Engineer: The target is the HicA toxin of a Nitratiruptor toxin-antitoxin system: MGLHKLQKKLEKIFSHPIPANLDWRGVENLLKHLGFTVEYTKKNHIKVIDKEGKELLLIVHNHEINSKEEITKLKHFLQEHGITDQIKL

The starting nanobody, numbered sequentially rather than by an antibody scheme, is: QVQLVESGGGSVQAGGSLRLSCAASGYTFSILTYGWFRQAPGKEREGVAALSVLGGRTYYADSVKGRFTVSLDNAKNTVYLQMNSLKPEDTALYYCAAVRALPTSGLTVSVYDYWGQGTQVTVSA

Modelled complex:
């Protein structure tokens, strides 16, 4: 079901060791479920925007977030919004 | 569409208590944050308390910490504001608000999309 897949994606984002890759479609679905706006600004560039106008910039190649550095940015952005793998969706 | 209806306002003497209710109806399934705001005559609307539906995180204005408690009954789609140790400066029109998002603080007016009509709270000395 959809929430179960979103829950697994959230758990993967917070896993140890930090993943080297994440499927973007799953991450995008999670972010939209959490009420973030996702914009495609130019090729491979993604802007994630909260209701306060705070932005996260991500690079997505071949439908994936391909680096631990980018995934760490995503993790920290979620933490700033009170979201960790401890949250049940 | 989401409708929010506040109730429980009234007049009390300083030191008293009131419990406000906000019944949410309509497409409430994806509401992620509820907030309580207040507006006294001649003043701007200000955040009082807020609650994130995911994880139950709460936020309070400094002026009400320790005296007010926000809570949610998910089964009833009803948000409460328990107001204890009321002071004359708490006198205001109190509003319930909701949004389908997770702000970093729930006390900012501009992040909320849905608003109730308000319920008056008057605290006499």
């Amino acid at each position: 079901m959809g929430l179960h897949k979103l829950q697994k994606k959230l758990e993967k984002i917070f896993s140890h060791p930090i993943p080297a890759n994440l499927d973007w479609r799953g991450v995008e679905n999670l972010l939209k479920h959490l009420g973030f706006t996702v914009e495609y600004t130019k090729k491979n560039h993604i802007k994630v925007i909260d209701k306060e106008g705070k932005e996260l910039l991500l690079i997505v190649h071949n439908h994936e977030i391909n680096s631990k550095e980018e995934i760490t940015k995503l993790k920290h952005f979620l933490q700033e919004h009170g979201i960790t793998d401890q949250i049940k969706l | 569409q989401v409708q929010l209806v506040e109730s429980g306002g009234g007049s009390v003497q300083a030191g008293g208590s009131l419990r406000l209710s906000c019944a949410a109806s309509g497409y409430t399934f994806s509401i992620l944050t509820y907030g309580w705001f207040r507006q006294a005559p001649g003043k701007e609307r200000e955040g009082v308390a807020a609650l994130s539906v995911l994880g139950g995180r709460t936020y309070y204005a400094d002026s009400v910490k320790g005296r007010f408690t926000v809570s949610l009954d998910n089964a009833k789609n009803t948000v409460y504001l328990q107001m204890n140790s009321l002071k004359p400066e708490d006198t205001a029109l109190y509003y319930c608000a909701a949004v389908r998002a997770l702000p970093t603080s729930g006390l900012t007016v501009s992040v909320y999309d849905y608003w109730g009509q308000g319920t008056q709270v008057t605290v006499s000395a």

Analyst: All structures and binding effects here are computed predictions, and none is measured.

Engineer: What do the nanobody mutations V99A, L102N, P103T and D113F do? In CDR3, V99 touches target K51, L102 touches L34 and I83, P103 touches E52, and D113 forms a salt bridge with K51.

Analyst: Computed binding goes down sharply, with no reliable pose. Losing both hydrophobic packing and a charge pair could explain it.

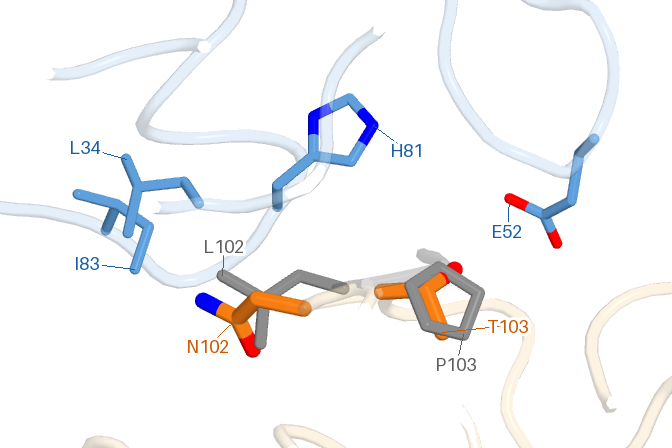
L102N and P103T overlaid on the earlier pose near L34, E52 and I83, with old side chains gray, new ones orange and target residues blue. Dashes in these pictures mark polar contacts in a single prediction; the text counts only contacts that most of the models share.

Engineer: And A101Q with P103Y? A101 lies against target G35 and K51, and P103 against E52.

Analyst: The variant ranks far lower and cannot be placed confidently. Both replacements are bulkier, so crowding is plausible.

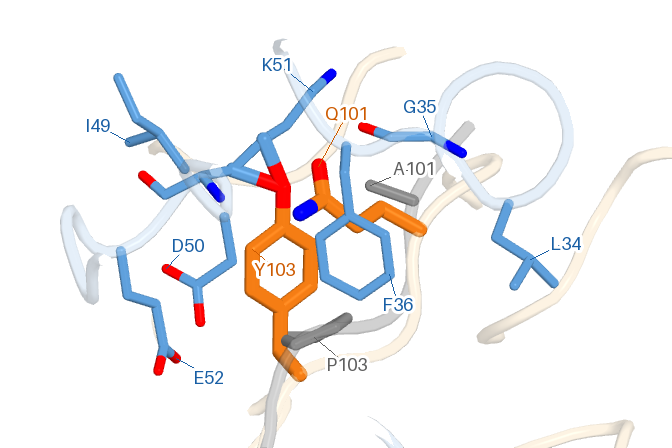
A101Q and P103Y near target G35, K51 and E52.

Engineer: What about L32T in CDR1, where leucine contacts target L34?

Analyst: It is predicted to destabilize the complex greatly. Threonine keeps no stable contact, probably being too short and polar. Nanobody R100 gains a hydrogen bond to target H33's backbone and L102 reaches F36 and H81, without compensating.

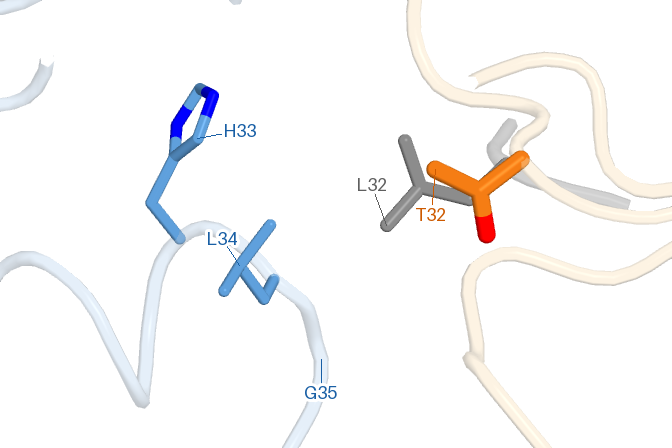
L32T beside target H33, L34 and G35.

Engineer: How about L102F, P103G, S105F and D113S? L102 meets target L34 and I83, P103 meets E52, S105 grazes E52, and D113 pairs with K51.

Analyst: Computed binding drops steeply, leaving no trustworthy pose. Added bulk, a looser backbone or the missing charge could each contribute.

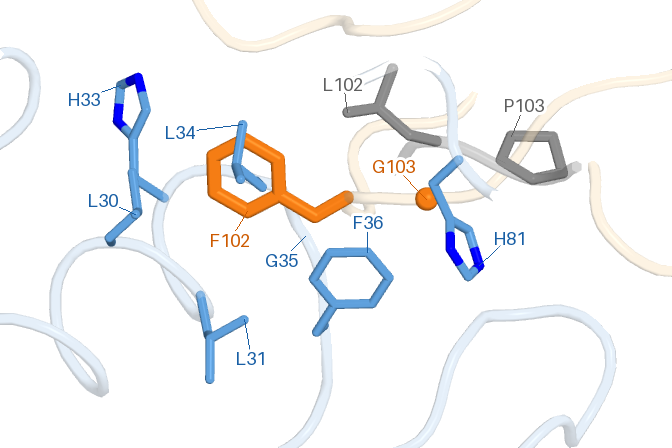
L102F and P103G overlaid on the earlier pose near target L34, F36 and H81.

Engineer: Take L54D and R57S in CDR2, plus V99Y and L102Q. The originals touch target L89, G82, K51 and the L34/I83 pair, respectively.

Analyst: This ranks much lower, with no dependable placement. Two leucines turn polar, which likely suits their hydrophobic partners poorly.

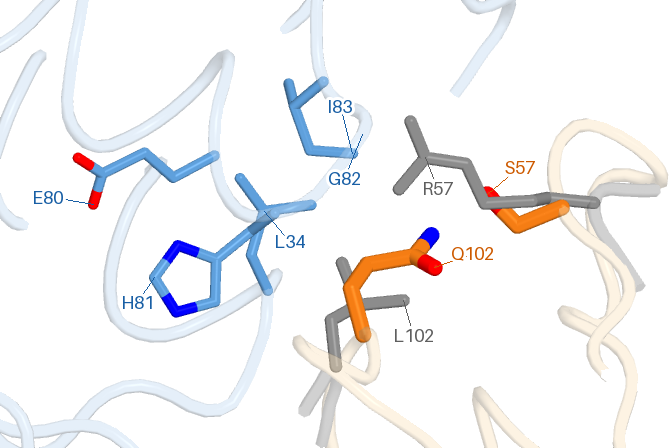
L102Q and R57S overlaid on the earlier pose near target L34, G82 and I83.

Engineer: What about G55S and A101S? G55 brushes target I87, while A101 contacts G35 and K51.

Analyst: Computed binding goes up, making this the reference. S55 rests on target G82, and S101 adds a hydrogen bond to G35's backbone. Nanobody L54 gains I87 and L102 gains F36 and H81, while T104 loses K54. Small serines may add contact without crowding, but neither earns the credit alone.

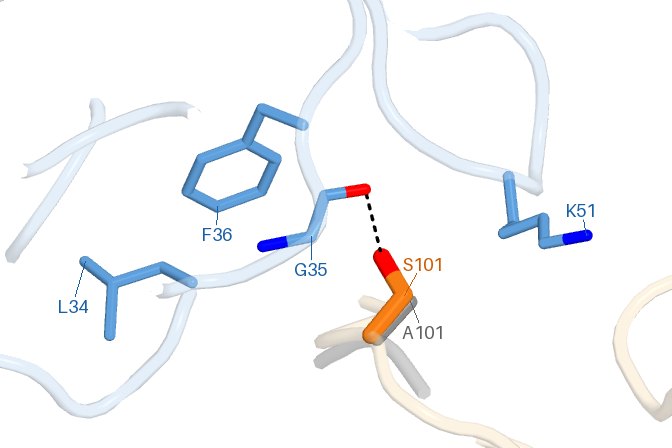
A101S beside target G35, F36 and K51.

Engineer: And R57V, where arginine lies against target G82?

Analyst: It ranks below the reference. Valine has no lasting contact, presumably because it lacks the reach.

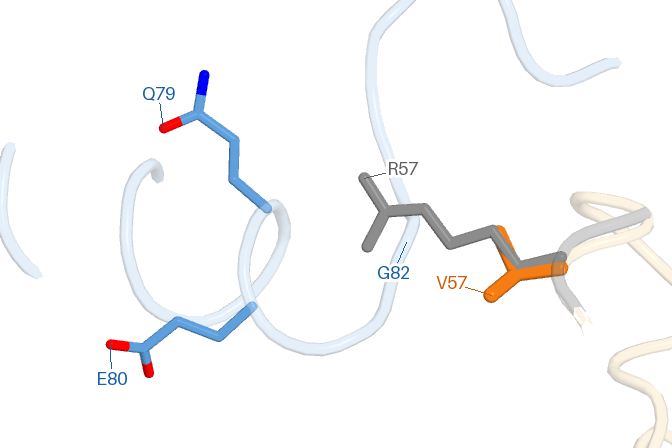
R57V near target Q79, E80 and G82.

Engineer: What does P103L do? The proline touches target E52.

Analyst: It is predicted to stabilize the complex and is carried forward. Leucine still touches E52. Nanobody L102 gains a backbone-to-backbone hydrogen bond with target L34, while L54 picks up L89 and V99 picks up K51. Removing proline's constraint may let the loop settle better.

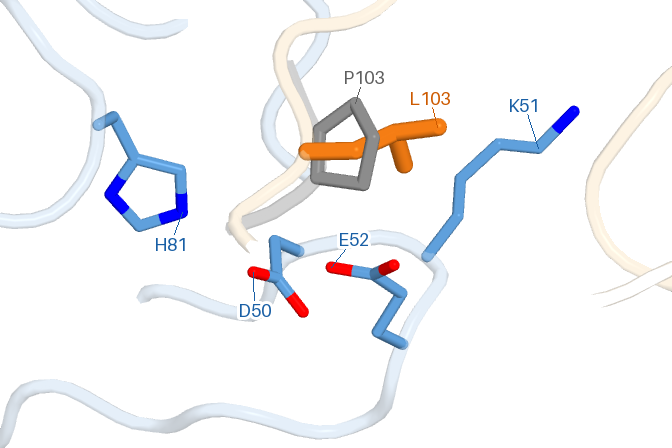
P103L near target K51, E52 and H81.

Engineer: Consider L54N, S101T, L103I and G106E. L54 contacts target I83, I87 and L89; S101 touches K51 and bonds to G35; L103 touches E52, to which G106's backbone hydrogen-bonds.

Analyst: Computed binding falls heavily, and the pose is uncertain. Asparagine may suit the hydrophobic patch badly, and glutamate could repel target E52.

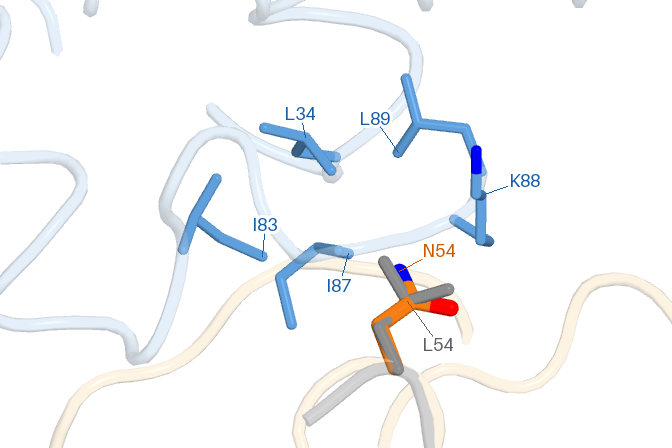
L54N overlaid on the earlier pose near target I83, I87 and L89.

Engineer: And L54V with S101L, starting from those same contacts?

Analyst: That ranks far lower, without a credible pose. Valine may underfill its patch, or leucine may crowd target G35.

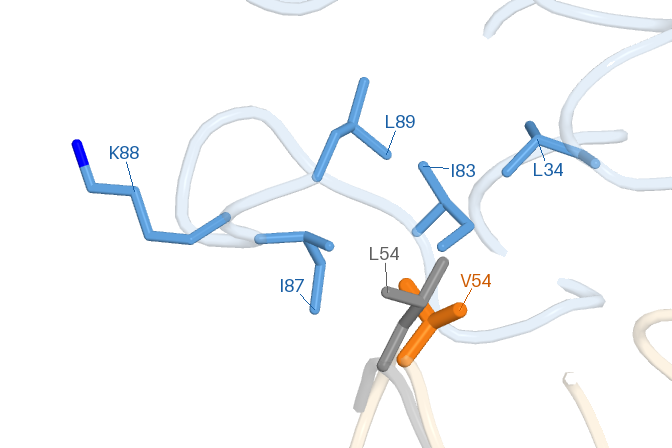
L54V overlaid on the earlier pose near target I83, I87 and L89.

Engineer: What about L54M alone, against target I83, I87 and L89?

Analyst: The predicted destabilization is large. Methionine keeps all three and adds L34, but nanobody S101 loses its packing on G35, and L102 its backbone bond to L34. The longer side chain may displace CDR3.

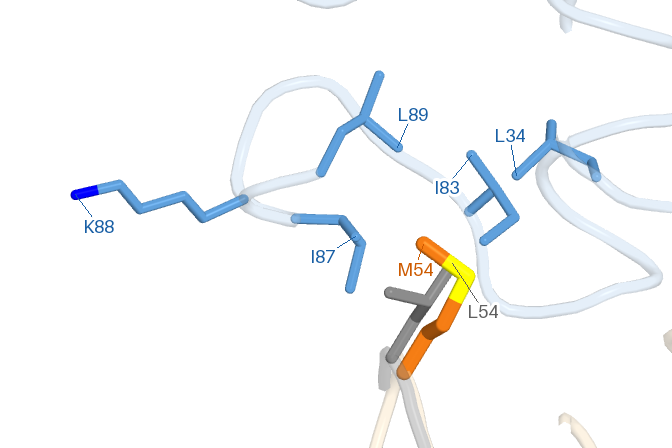
L54M among target L34, I83, I87 and L89.

Engineer: And L54F, at that same patch?

Analyst: Computed binding goes down, though less than with methionine. Phenylalanine also keeps all three and adds target L34, so the contacts don't explain the decline. Leucine's shape may simply fit better.

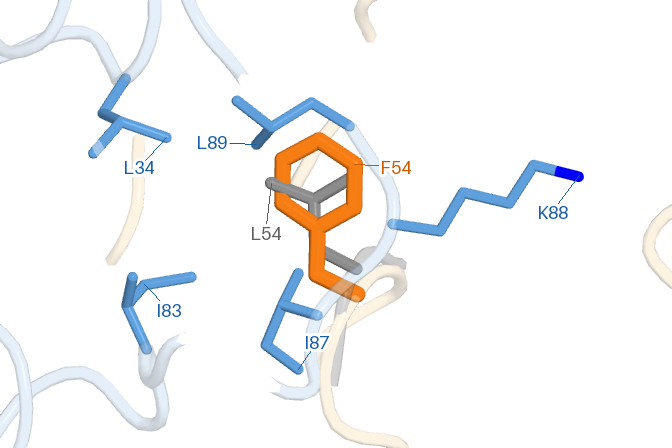
L54F among target L34, I83, I87 and L89.

Engineer: How do S55Y and R100V fare? S55 sits on target G82, and R100 skims L34 and G35.

Analyst: They rank much lower, with no convincing placement. Tyrosine may be too large, though the arginine's loss could also matter.

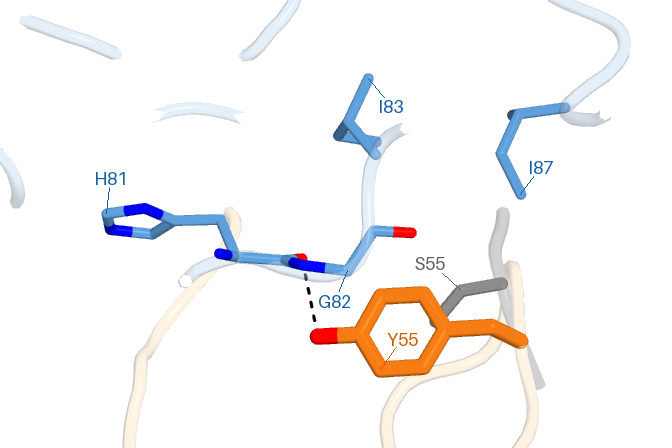
S55Y near target H81, G82 and I87.

Engineer: Take T33V, S101A, T104V and V111A. T33 has no stable contact. S101 touches target K51 and bonds to G35. T104 hydrogen-bonds to E52 and touches K54 and H81, while V111 touches K51 and E52.

Analyst: Computed binding goes up, and this becomes the reference. V33 remains off the target. A101 gives up its hydrogen bond, and A111 retains only K51. V104 loses the side-chain bond to E52, keeps the backbone one and adds E80. Nanobody S105 and T108 gain hydrogen bonds to E52 and L103 reaches K51, while L54 loses I83 and R57 leaves G82. The loop may grip E52 better, but no single mutation is isolated.

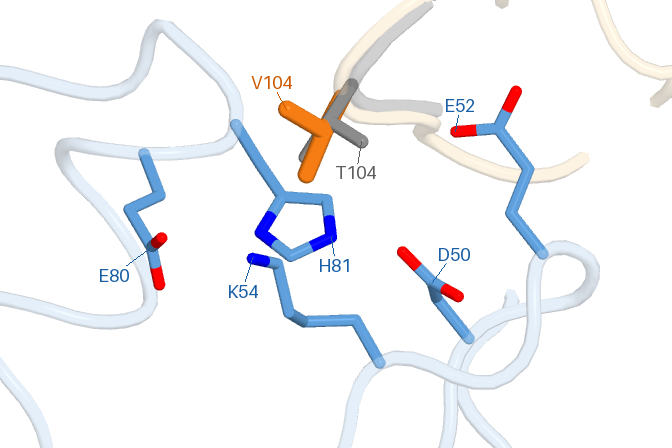
T104V near target E52, K54, E80 and H81.

Engineer: What about R57L and L107T? R57 now hydrogen-bonds to target E80's backbone, and L107 grazes E52.

Analyst: Computed binding is about unchanged, so the reference stays. L57 only brushes target G82, while the backbones of T107 and T108 gain bonds to E52. Loss and gain may cancel.

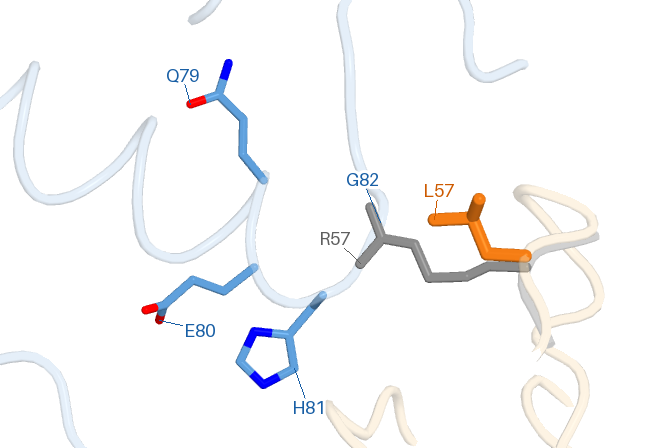
R57L near target E80, H81 and G82.

Engineer: And L54E with L102I? L54 touches target I87. L102 contacts L34, F36, H81 and I83, with a backbone bond to L34.

Analyst: The pair is predicted to destabilize the complex strongly. E54 makes only glancing contacts, and I102 keeps the bond but stops packing against L34. A charge beside hydrophobic residues and the altered branching are both plausible costs.

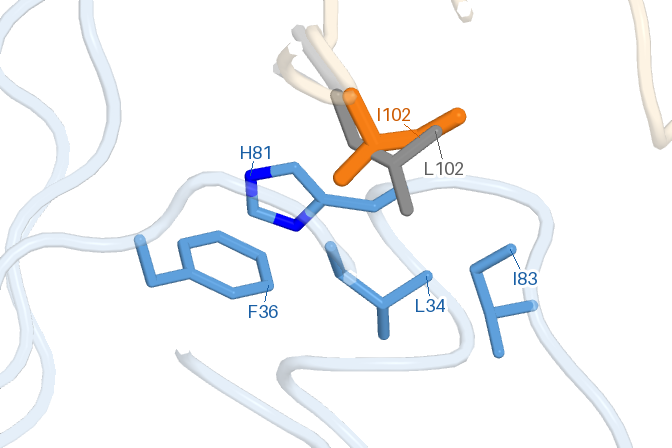
L102I among target L34, F36, H81 and I83.

Engineer: Consider L54Q, L107K, T108S and D113L. L54 touches target I87, L107 skims E52, T108 hydrogen-bonds to E52, and D113 pairs with K51.

Analyst: It ranks far lower, with no reliable pose. The polar residue at 54 and the lost salt bridge are likely suspects.

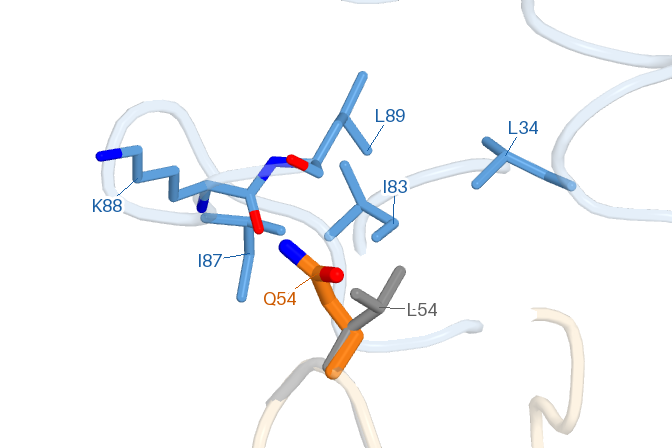
L54Q overlaid on the earlier pose near target I83, I87 and L89.

Engineer: What about R57A, V99L, L102Y and S105D? R57 bonds to target E80, V99 touches K51, L102 nestles among L34, F36, H81 and I83, and S105 bonds to E52.

Analyst: Computed binding goes down greatly, and no pose is dependable. Tyrosine may overfill its site, and aspartate could repel target E52.

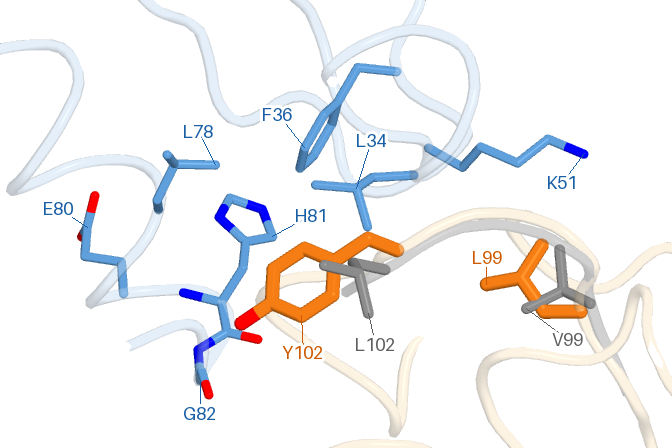
L102Y and V99L overlaid on the earlier pose near target L34, F36, K51 and H81.

Engineer: Which design is best overall?

Analyst: The one carrying T33V, G55S, P103L, T104V and V111A, with alanine restored at 101. It ranks far above the start, and its predicted interface is confident. Its sequence is: QVQLVESGGGSVQAGGSLRLSCAASGYTFSILVYGWFRQAPGKEREGVAALSVLSGRTYYADSVKGRFTVSLDNAKNTVYLQMNSLKPEDTALYYCAAVRALLVSGLTVSAYDYWGQGTQVTVSA

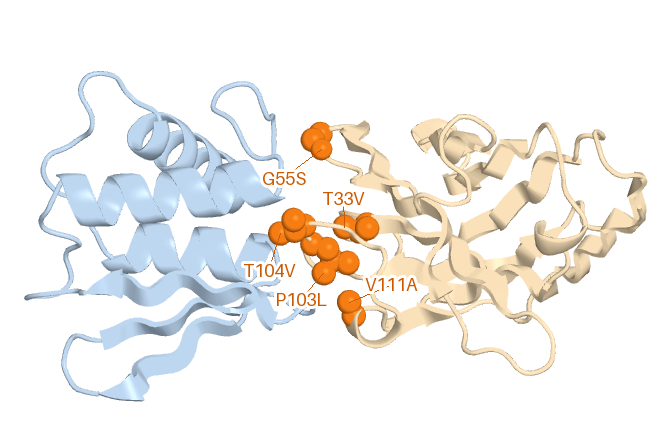
The final complex, with the target pale blue, the nanobody pale orange and side chains differing from the start as orange spheres.

Engineer: What does this target want from a binder?

Analyst: The predictions favor leucines on its hydrophobic surface: nanobody L32 on target L34, L54 on I87, and L102 among L34, F36, H81 and I83. Every variant replacing one ranks lower, although 102 never changes alone.

They also favor small residues at nanobody 55 and 101, beside target G82 and G35, and leucine over proline at 103. Target E52 takes hydrogen bonds from nanobody V104, S105, G106 and T108, largely through the backbone, while target K51 pairs with D113.

Avoid polar or reshaped replacements for the leucines at 32, 54 and 102, and valine at 57. Bulk at 55 or 101, acids near target E52 and removal of D113 also look unfavorable, though that evidence comes only from combined mutations.